# Side-chain replacements in a nanobody modelled against a bacterial DUF1801 protein

An arginine projects from one strand of the target, a bacterial DUF1801 domain-containing protein, placing a positive charge beside a short glycine-lysine-serine stretch. Nearby, a tyrosine, a methionine and a phenylalanine offer a more hydrophobic surface. All structures and binding outcomes described here came from computation, and none from measurement.

Target sequence: MQRKLDSPEAYRKAVPEHQKELFEKVRAAIFEAVPEIEEINEFGMLGYPGLANLAAQKHHVSLYVLPEILAKHKDRFPGTSCGKSCLRFKKADQADSEKLVKLLKEVRKTRLARE

Starting nanobody sequence: QVQLQESGGGLVQAGGSLRLSCAASGGDFDDYSYGWFRQAPGKEREFVAASNPGGDYTYYADSVRGRFTISRDNAKNTVYLEMNSLKPEDTAVYYCAAMDFVDDGYLVEFFYDFWGQGTQVTVSS

The predicted pose of the binder on its target:
Amino acid sequence: MQRKLDSPEAYRKAVPEHQKELFEKVRAAIFEAVPEIEEINEFGMLGYPGLANLAAQKHHVSLYVLPEILAKHKDRFPGTSCGKSCLRFKKADQADSEKLVKLLKEVRKTRLARE
Amino acid sequence: QVQLQESGGGLVQAGGSLRLSCAASGGDFDDYSYGWFRQAPGKEREFVAASNPGGDYTYYADSVRGRFTISRDNAKNTVYLEMNSLKPEDTAVYYCAAMDFVDDGYLVEFFYDFWGQGTQVTVSS
């Protein structure tokens, strides 16, 4: 979904029903990894400054994270399409919450070490 | 898994023209926005041009607007960059890249998820 919406809540409500379970599962892992993280709208998707970007796309849910951390974790998500910066999930069972939280905590740790 | 391969680079005189090609395979060509980036020696990689999945919207860096044209041929799964009125400052390695987004983020290298190996363009004075 590529929409210019005025709040994260509006974006979440606009996610197609068939993707809501998957989208919310990935979003929940973000808050589990970094409970204090800020959620904003940017680039037609949800943004989590210094951590990730999250989008509902036509055929998948995309999670964008720091490339060097993604490279270490990409083989832990069978069935997903993985590029340089993005994991693409088609089904909720591809988005393992424990593995996502581990990945996201490593992103957070790496970004904090650079600040 | 999308794979991208650039071709068509080379040496050209200032004021000349080149056409770069980017062959895409391993994915649904029509699902992606495609962009061109370039990196001159000692500089950071910069955005050049992008085309949305439908091909009806194109975007250009100010430095190339009016001189460069991005296009696509869906039958050949290929993206092109037509470069005219070339200047020495256009000398760089040119990269083809692909992303999911069409409306925002096309300037942002981070969102381009698949990348080619690059092709060298050298513009002599």

Residues are numbered sequentially along each chain, without an antibody numbering scheme. The starting nanobody engaged the site mainly through CDR3: its D100 and D113 formed salt bridges with target R88, while its F110 and F111 lay against target Y64. A script chose the replacements, all in the nanobody, and each mutant was built on and compared with the baseline, the best design up to that point.

## 1. Y57S

Y57S was predicted to boost binding. This CDR2 position made no lasting contact with the target as either tyrosine or serine, so the contacts did not explain the gain. The mutant became the baseline.

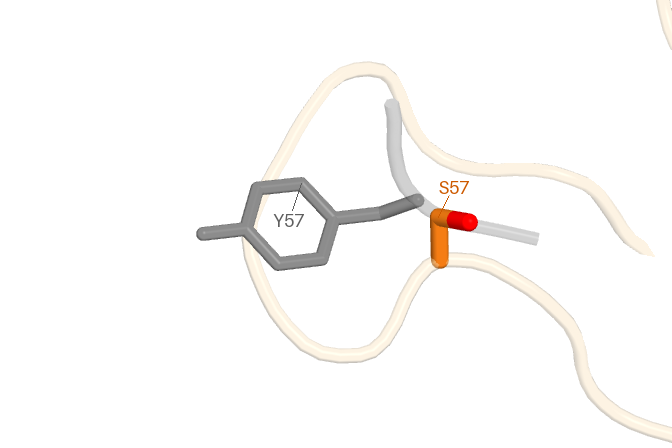
Y57S, with the old side chain in gray and the new in orange; target residues, blue in these close-ups, are too distant to appear. Only one of the repeated predictions is pictured each time, with dashes for its possible hydrogen bonds; the discussion ignores those that don't recur across predictions.

## 2. F111E + D113N

With F111E + D113N, predicted binding was far weaker, and the complex could not be modelled reliably. In CDR3, F111 had rested on target F43, M45, N53 and Y64, while D113 had paired with R88 and hydrogen-bonded to the target backbone from G83 to C86. Glutamate brought charge to a largely nonpolar patch and asparagine removed it beside an arginine, so either could have been responsible.

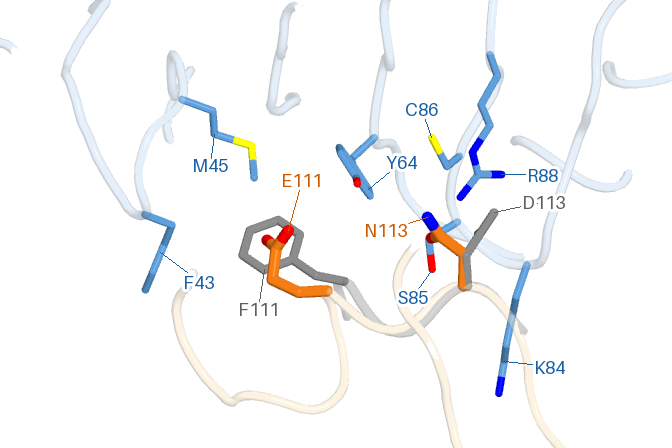
F111E + D113N laid onto the baseline pose, near target F43, M45, Y64 and R88.

## 3. D31Y + D103E

D31Y + D103E was expected to help. In CDR1, D31 had lacked a stable partner, whereas the tyrosine lay against target H60. In CDR3, D103 had leaned on target R3, and the longer glutamate only grazed Q2, F43 and G44. The new ring contact was a plausible source of the gain, although neither replacement was tested alone. Both entered the baseline.

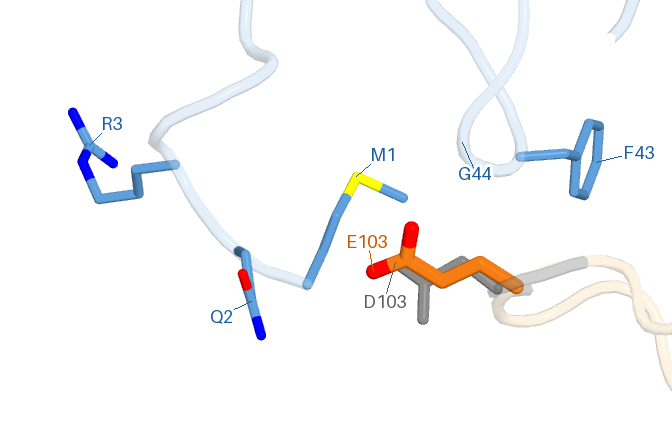
D103E beside target Q2, R3, F43 and G44.

## 4. Y31R + E103D + Y112L + F114W

The mutant Y31R + E103D + Y112L + F114W was predicted to bind much worse, and no dependable arrangement emerged. It changed the tyrosine on target H60, the CDR3 phenylalanine on G83 and R88, and two peripheral residues, E103 and Y112, the latter just brushing S85. Arginine may have been unwelcome near target K58, or tryptophan too bulky, but the four effects could not be separated.

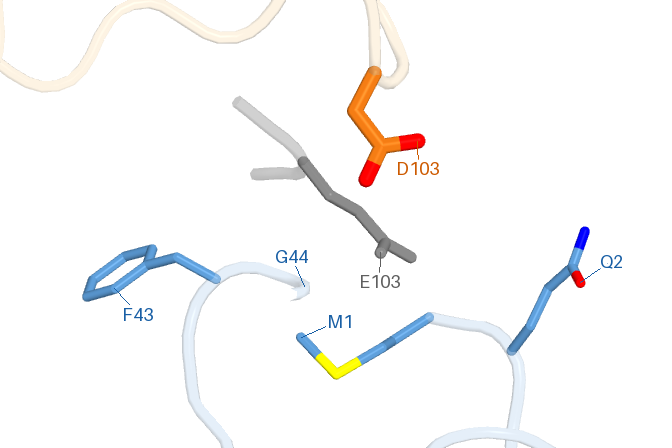
E103D superimposed on the baseline pose, near target Q2, F43 and G44.

## 5. D104G + D113A

D104G + D113A was predicted to be highly damaging, leaving the nanobody's placement uncertain. D104, in CDR3, had only skimmed target F43. D113 had far more to lose, since alanine could supply neither the salt bridge to R88 nor the side-chain hydrogen bonds to the G83–C86 segment.

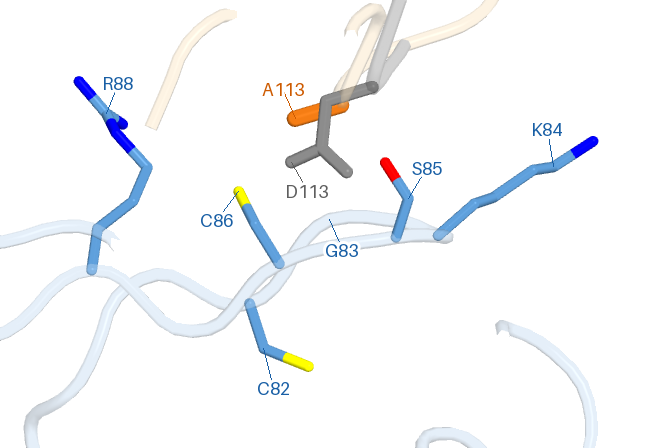
D113A beside target G83, K84, S85, C86 and R88.

## 6. Y31E + D100V + F110R + F111S

Y31E + D100V + F110R + F111S was expected to hurt severely and yielded no trustworthy complex. It removed the rings lying on target H60, on Y64, V65 and S85, and on the F43–M45 patch. Valine also lacked the carboxylate through which D100 had engaged target H60 and R88. With so much of the interface altered, no single replacement could be blamed.

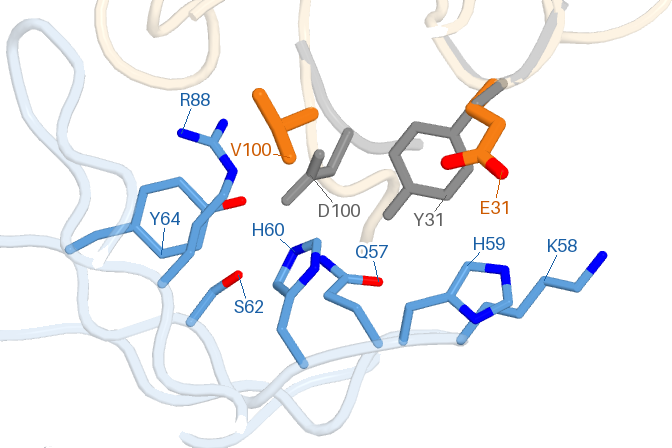
Y31E + D100V laid onto the baseline pose, near target Q57, H60 and R88.

## 7. D113A

D113A alone was predicted to diminish binding sharply. The alanine kept the main-chain hydrogen bond with target K84 but lost the salt bridge and the other contacts along G83–C86. Nanobody Y32 gained a hydrogen bond to R88, apparently too little compensation in this background. This replacement was thus enough to produce a large decline without D104G.

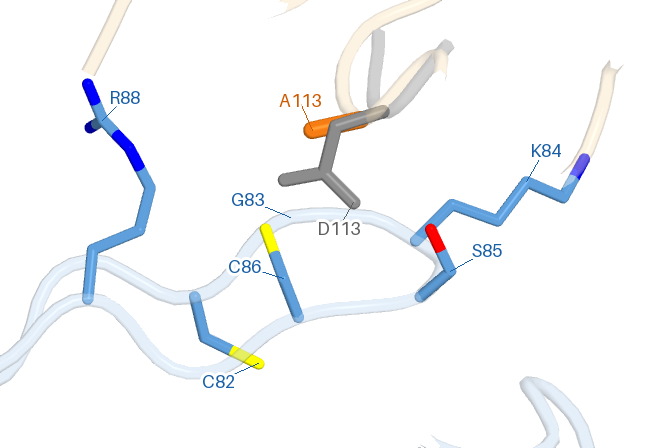
D113A next to target R88 and the C82–C86 segment.

## 8. G105L + F114G

Predicted binding was much weaker for G105L + F114G, whose position on the target was unresolved. Leucine added bulk in CDR3 where glycine had lightly met target F43, and glycine at 114 removed the ring covering G83 and R88. Crowding at one position and lost packing at the other were both possible causes.

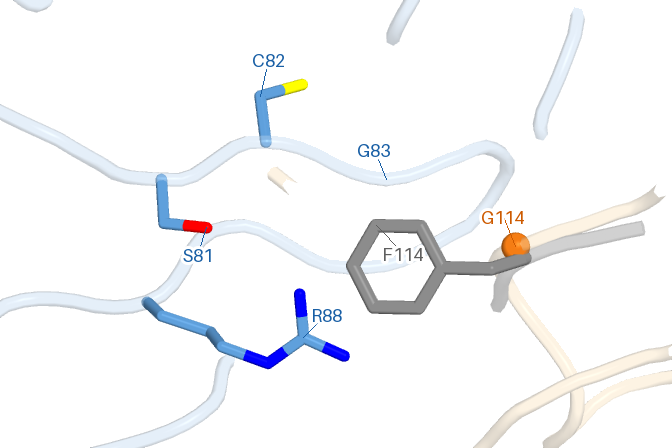
F114G beside target S81, C82, G83 and R88.

## 9. D113T

D113T was predicted to bind far worse, with no reliable binding mode. Threonine could form hydrogen bonds, but it was neutral and branched close to the backbone. It probably could not reproduce the aspartate's simultaneous hold on target R88 and the G83–C86 main chain.

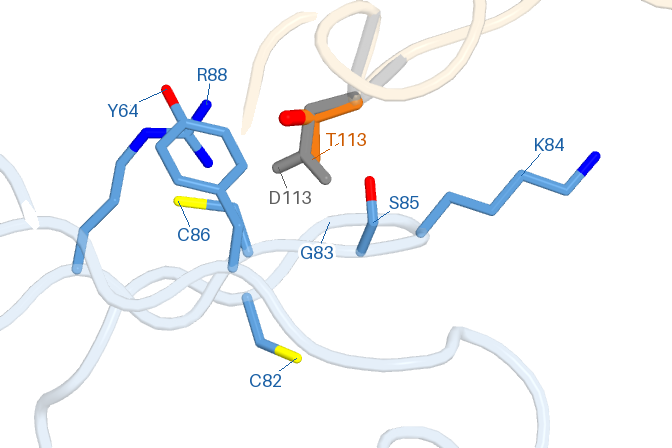
D113T overlaid on the baseline pose, near target G83–C86 and R88.

## 10. D100M + D113W

D100M + D113W was expected to hurt greatly, and the modelled complex was doubtful. Both salt bridges to target R88 gave way to hydrophobic side chains, which may have left the arginine enclosed without a countercharge. Tryptophan may also have been too large to fit against G83–C86.

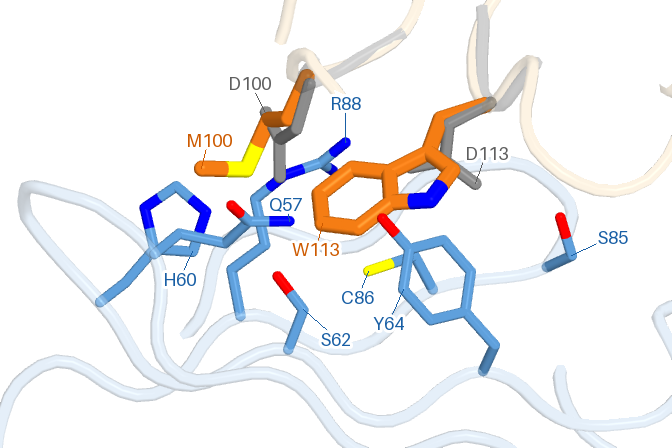
D100M + D113W laid onto the baseline pose, near target H60, S85, C86 and R88.

## 11. F110W

F110W was predicted to be strongly damaging. The tryptophan still lay on target Y64 and V65 and kept the backbone hydrogen bond to S85, but its packing shifted from S85 to L66. So modest a shift did not fully explain the decline, though it suggested a space closely matched to phenylalanine.

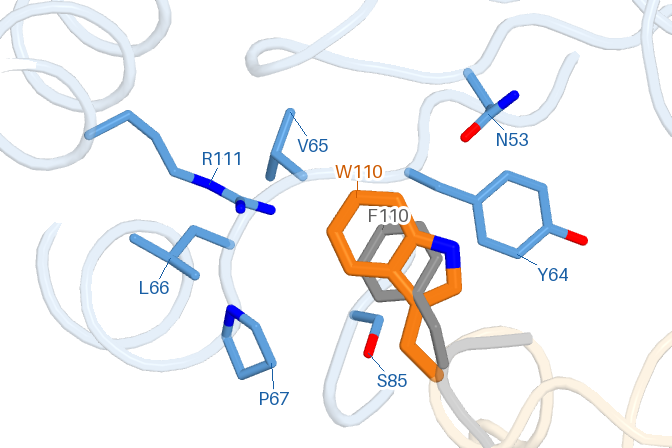
F110W among target Y64, V65, L66 and S85.

## 12. Y31F + F110L

For Y31F + F110L, predicted binding was again far weaker. Phenylalanine at 31, lacking the hydroxyl, did not maintain the contact with target H60. Leucine at 110 kept its packing and backbone hydrogen bond with S85, but left Y64 and V65 for P67. Either loss could have mattered, and preserving hydrophobic character was evidently not enough.

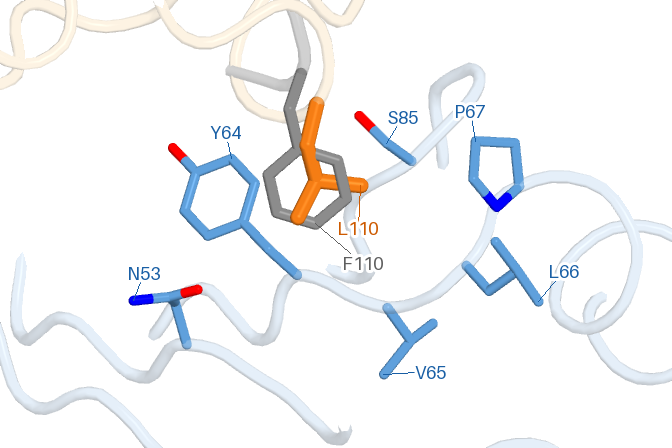
F110L near target Y64, V65, P67 and S85.

## 13. D104G + F110K

D104G + F110K was predicted to diminish binding heavily and gave no settled complex. D104 had only a marginal contact with target F43 to lose. Lysine seemed the likelier cause, since it put a flexible, charged chain where a flat ring had covered Y64 and V65, although it was not tested alone.

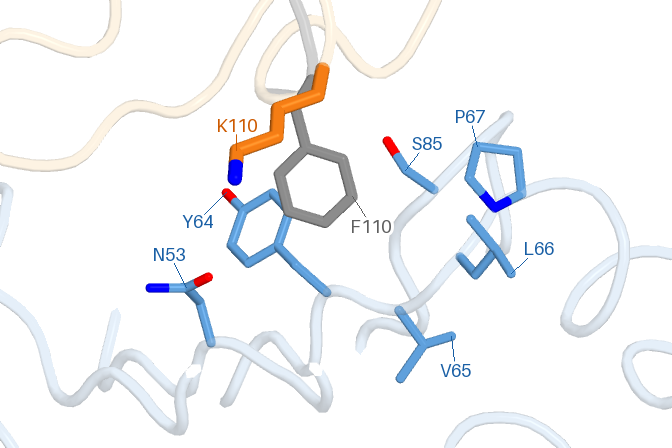
F110K superimposed on the baseline pose, near target Y64, V65 and S85.

## 14. S33G + D104G + G105A + D113A

S33G + D104G + G105A + D113A was predicted to be advantageous. Position 33, in CDR1, made no persistent contact before or after. G104 still grazed target F43, and A105 lightly reached M45 as well as F43. As in mutant 7, A113 kept only the main-chain bond to target K84, and nanobody Y32 hydrogen-bonded to R88. In addition, framework W115 settled against K84, and nanobody V102 moved from target F43 to G44.

This mutant differed from mutant 5 only by S33G and G105A, so one or both changed the outcome, perhaps by letting the loops sit differently. All four replacements were carried forward.

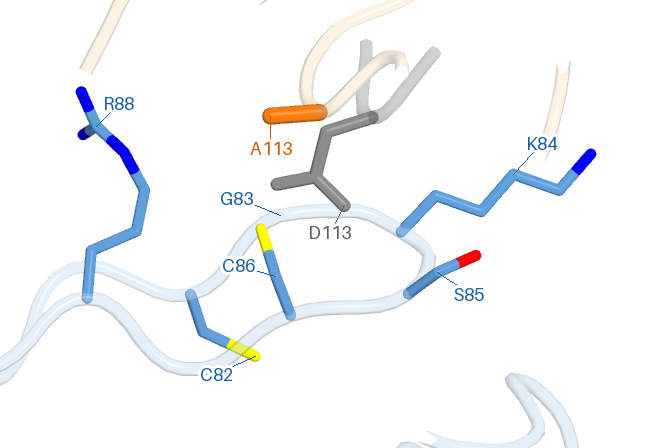
D113A alongside target G83–C86 and R88.

## 15. F101W + E109D

F101W + E109D was predicted to be tolerated, with essentially no change in binding. The ring at 101 exchanged a glancing contact with target Q2 for one with Q57, and neither acid at 109 engaged the target consistently. Both CDR3 positions appeared peripheral, and the baseline was retained.

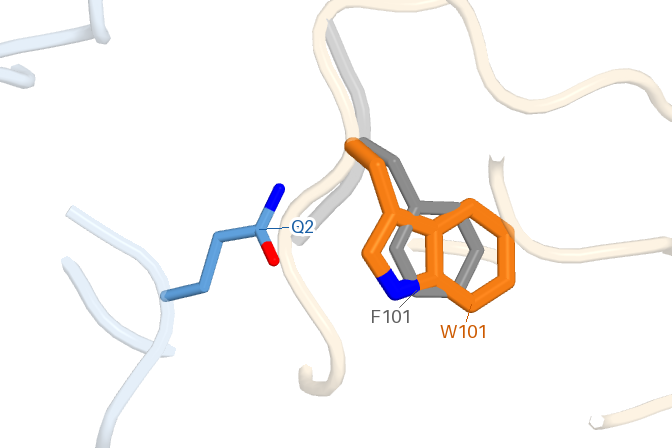
F101W near target Q2.

## 16. D100Y

D100Y was predicted to bind much worse, and the nanobody could not be placed with confidence. The aspartate had lain against target Q57, hydrogen-bonded to H60 and supplied the remaining salt bridge to R88. A large, neutral ring probably suited this polar spot in neither size nor charge.

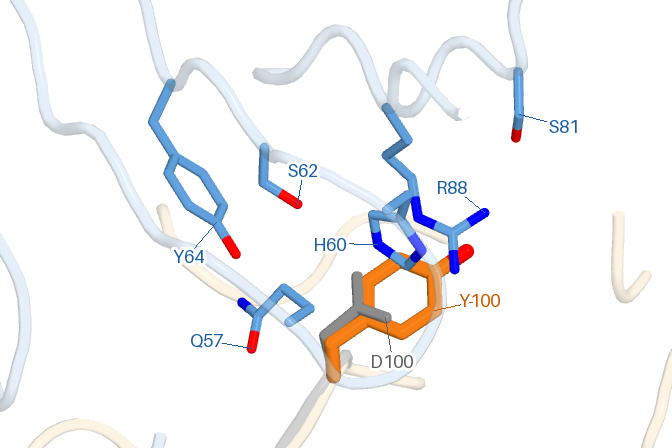
D100Y laid onto the baseline pose, near target Q57, H60, S62 and R88.

## 17. Y31D + V102P

Y31D + V102P was expected to hurt considerably and produced no credible binding mode. Y31 had by now spread over target K58, H59 and H60, a surface that aspartate was probably too short to cover. Proline may separately have constrained CDR3 where V102 met target G44.

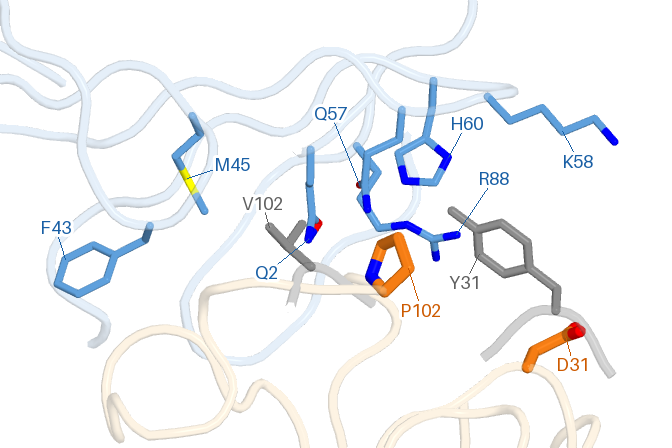
Y31D + V102P, with target F43, Q57, K58 and H60.

## 18. F110L + F111Y

Predicted binding was far weaker with F110L + F111Y, and the geometry of the complex was uncertain. Leucine removed the ring on target Y64 and V65, as in mutant 12. Tyrosine added a hydroxyl where F111 had fitted among F43, M45, N53 and Y64, possibly without a hydrogen-bond partner. Their separate effects were unknown.

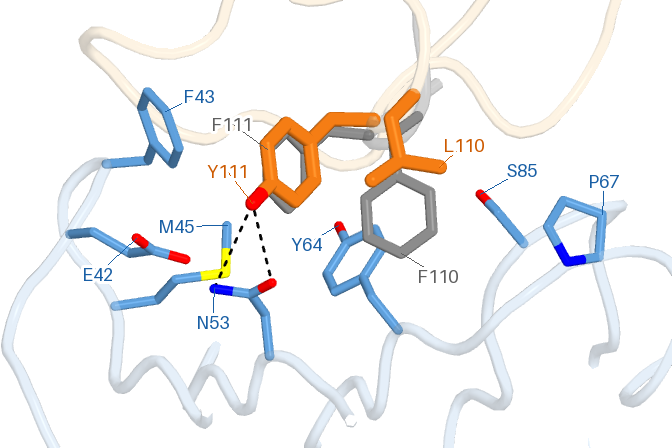
F110L + F111Y among target F43, M45, N53, Y64 and S85.

## The resulting design

Mutant 14 was the best design overall. It carried D31Y + S33G + Y57S + D103E + D104G + G105A + D113A and was predicted to bind far better than the starting nanobody, through a confidently modelled interface.

Its sequence: QVQLQESGGGLVQAGGSLRLSCAASGGDFDYYGYGWFRQAPGKEREFVAASNPGGDSTYYADSVRGRFTISRDNAKNTVYLEMNSLKPEDTAVYYCAAMDFVEGAYLVEFFYAFWGQGTQVTVSS

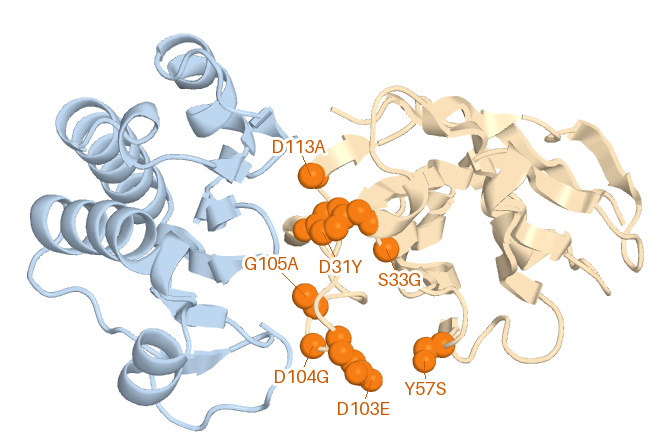
The final complex, with the target pale blue, the nanobody pale orange and side chains that differ from the start as orange spheres.

## What the predictions favored at this site

The predictions favored phenylalanine at nanobody positions 110 and 111, the first on target Y64, V65 and S85 and the second on F43, M45, N53 and Y64. Around target R88, they favored aspartate at 100, which also hydrogen-bonded to H60, and phenylalanine at 114. Tyrosine at 31 suited the K58–H60 loop. The evidence was most direct for positions 100 and 110, since 31, 111 and 114 changed only in combinations.

Position 113 depended on its surroundings. Aspartate was preferred in the earlier baseline, yet alanine served in the company of G33, G104 and A105, with nanobody Y32 reaching target R88 and W115 resting on K84. Positions 101 and 109 accepted conservative changes.

The predictions argued against replacing the acid at 100 with a hydrophobic residue, introducing charge at 110 or 111, resizing the ring at 110, or removing D113 without accompanying changes in the loops.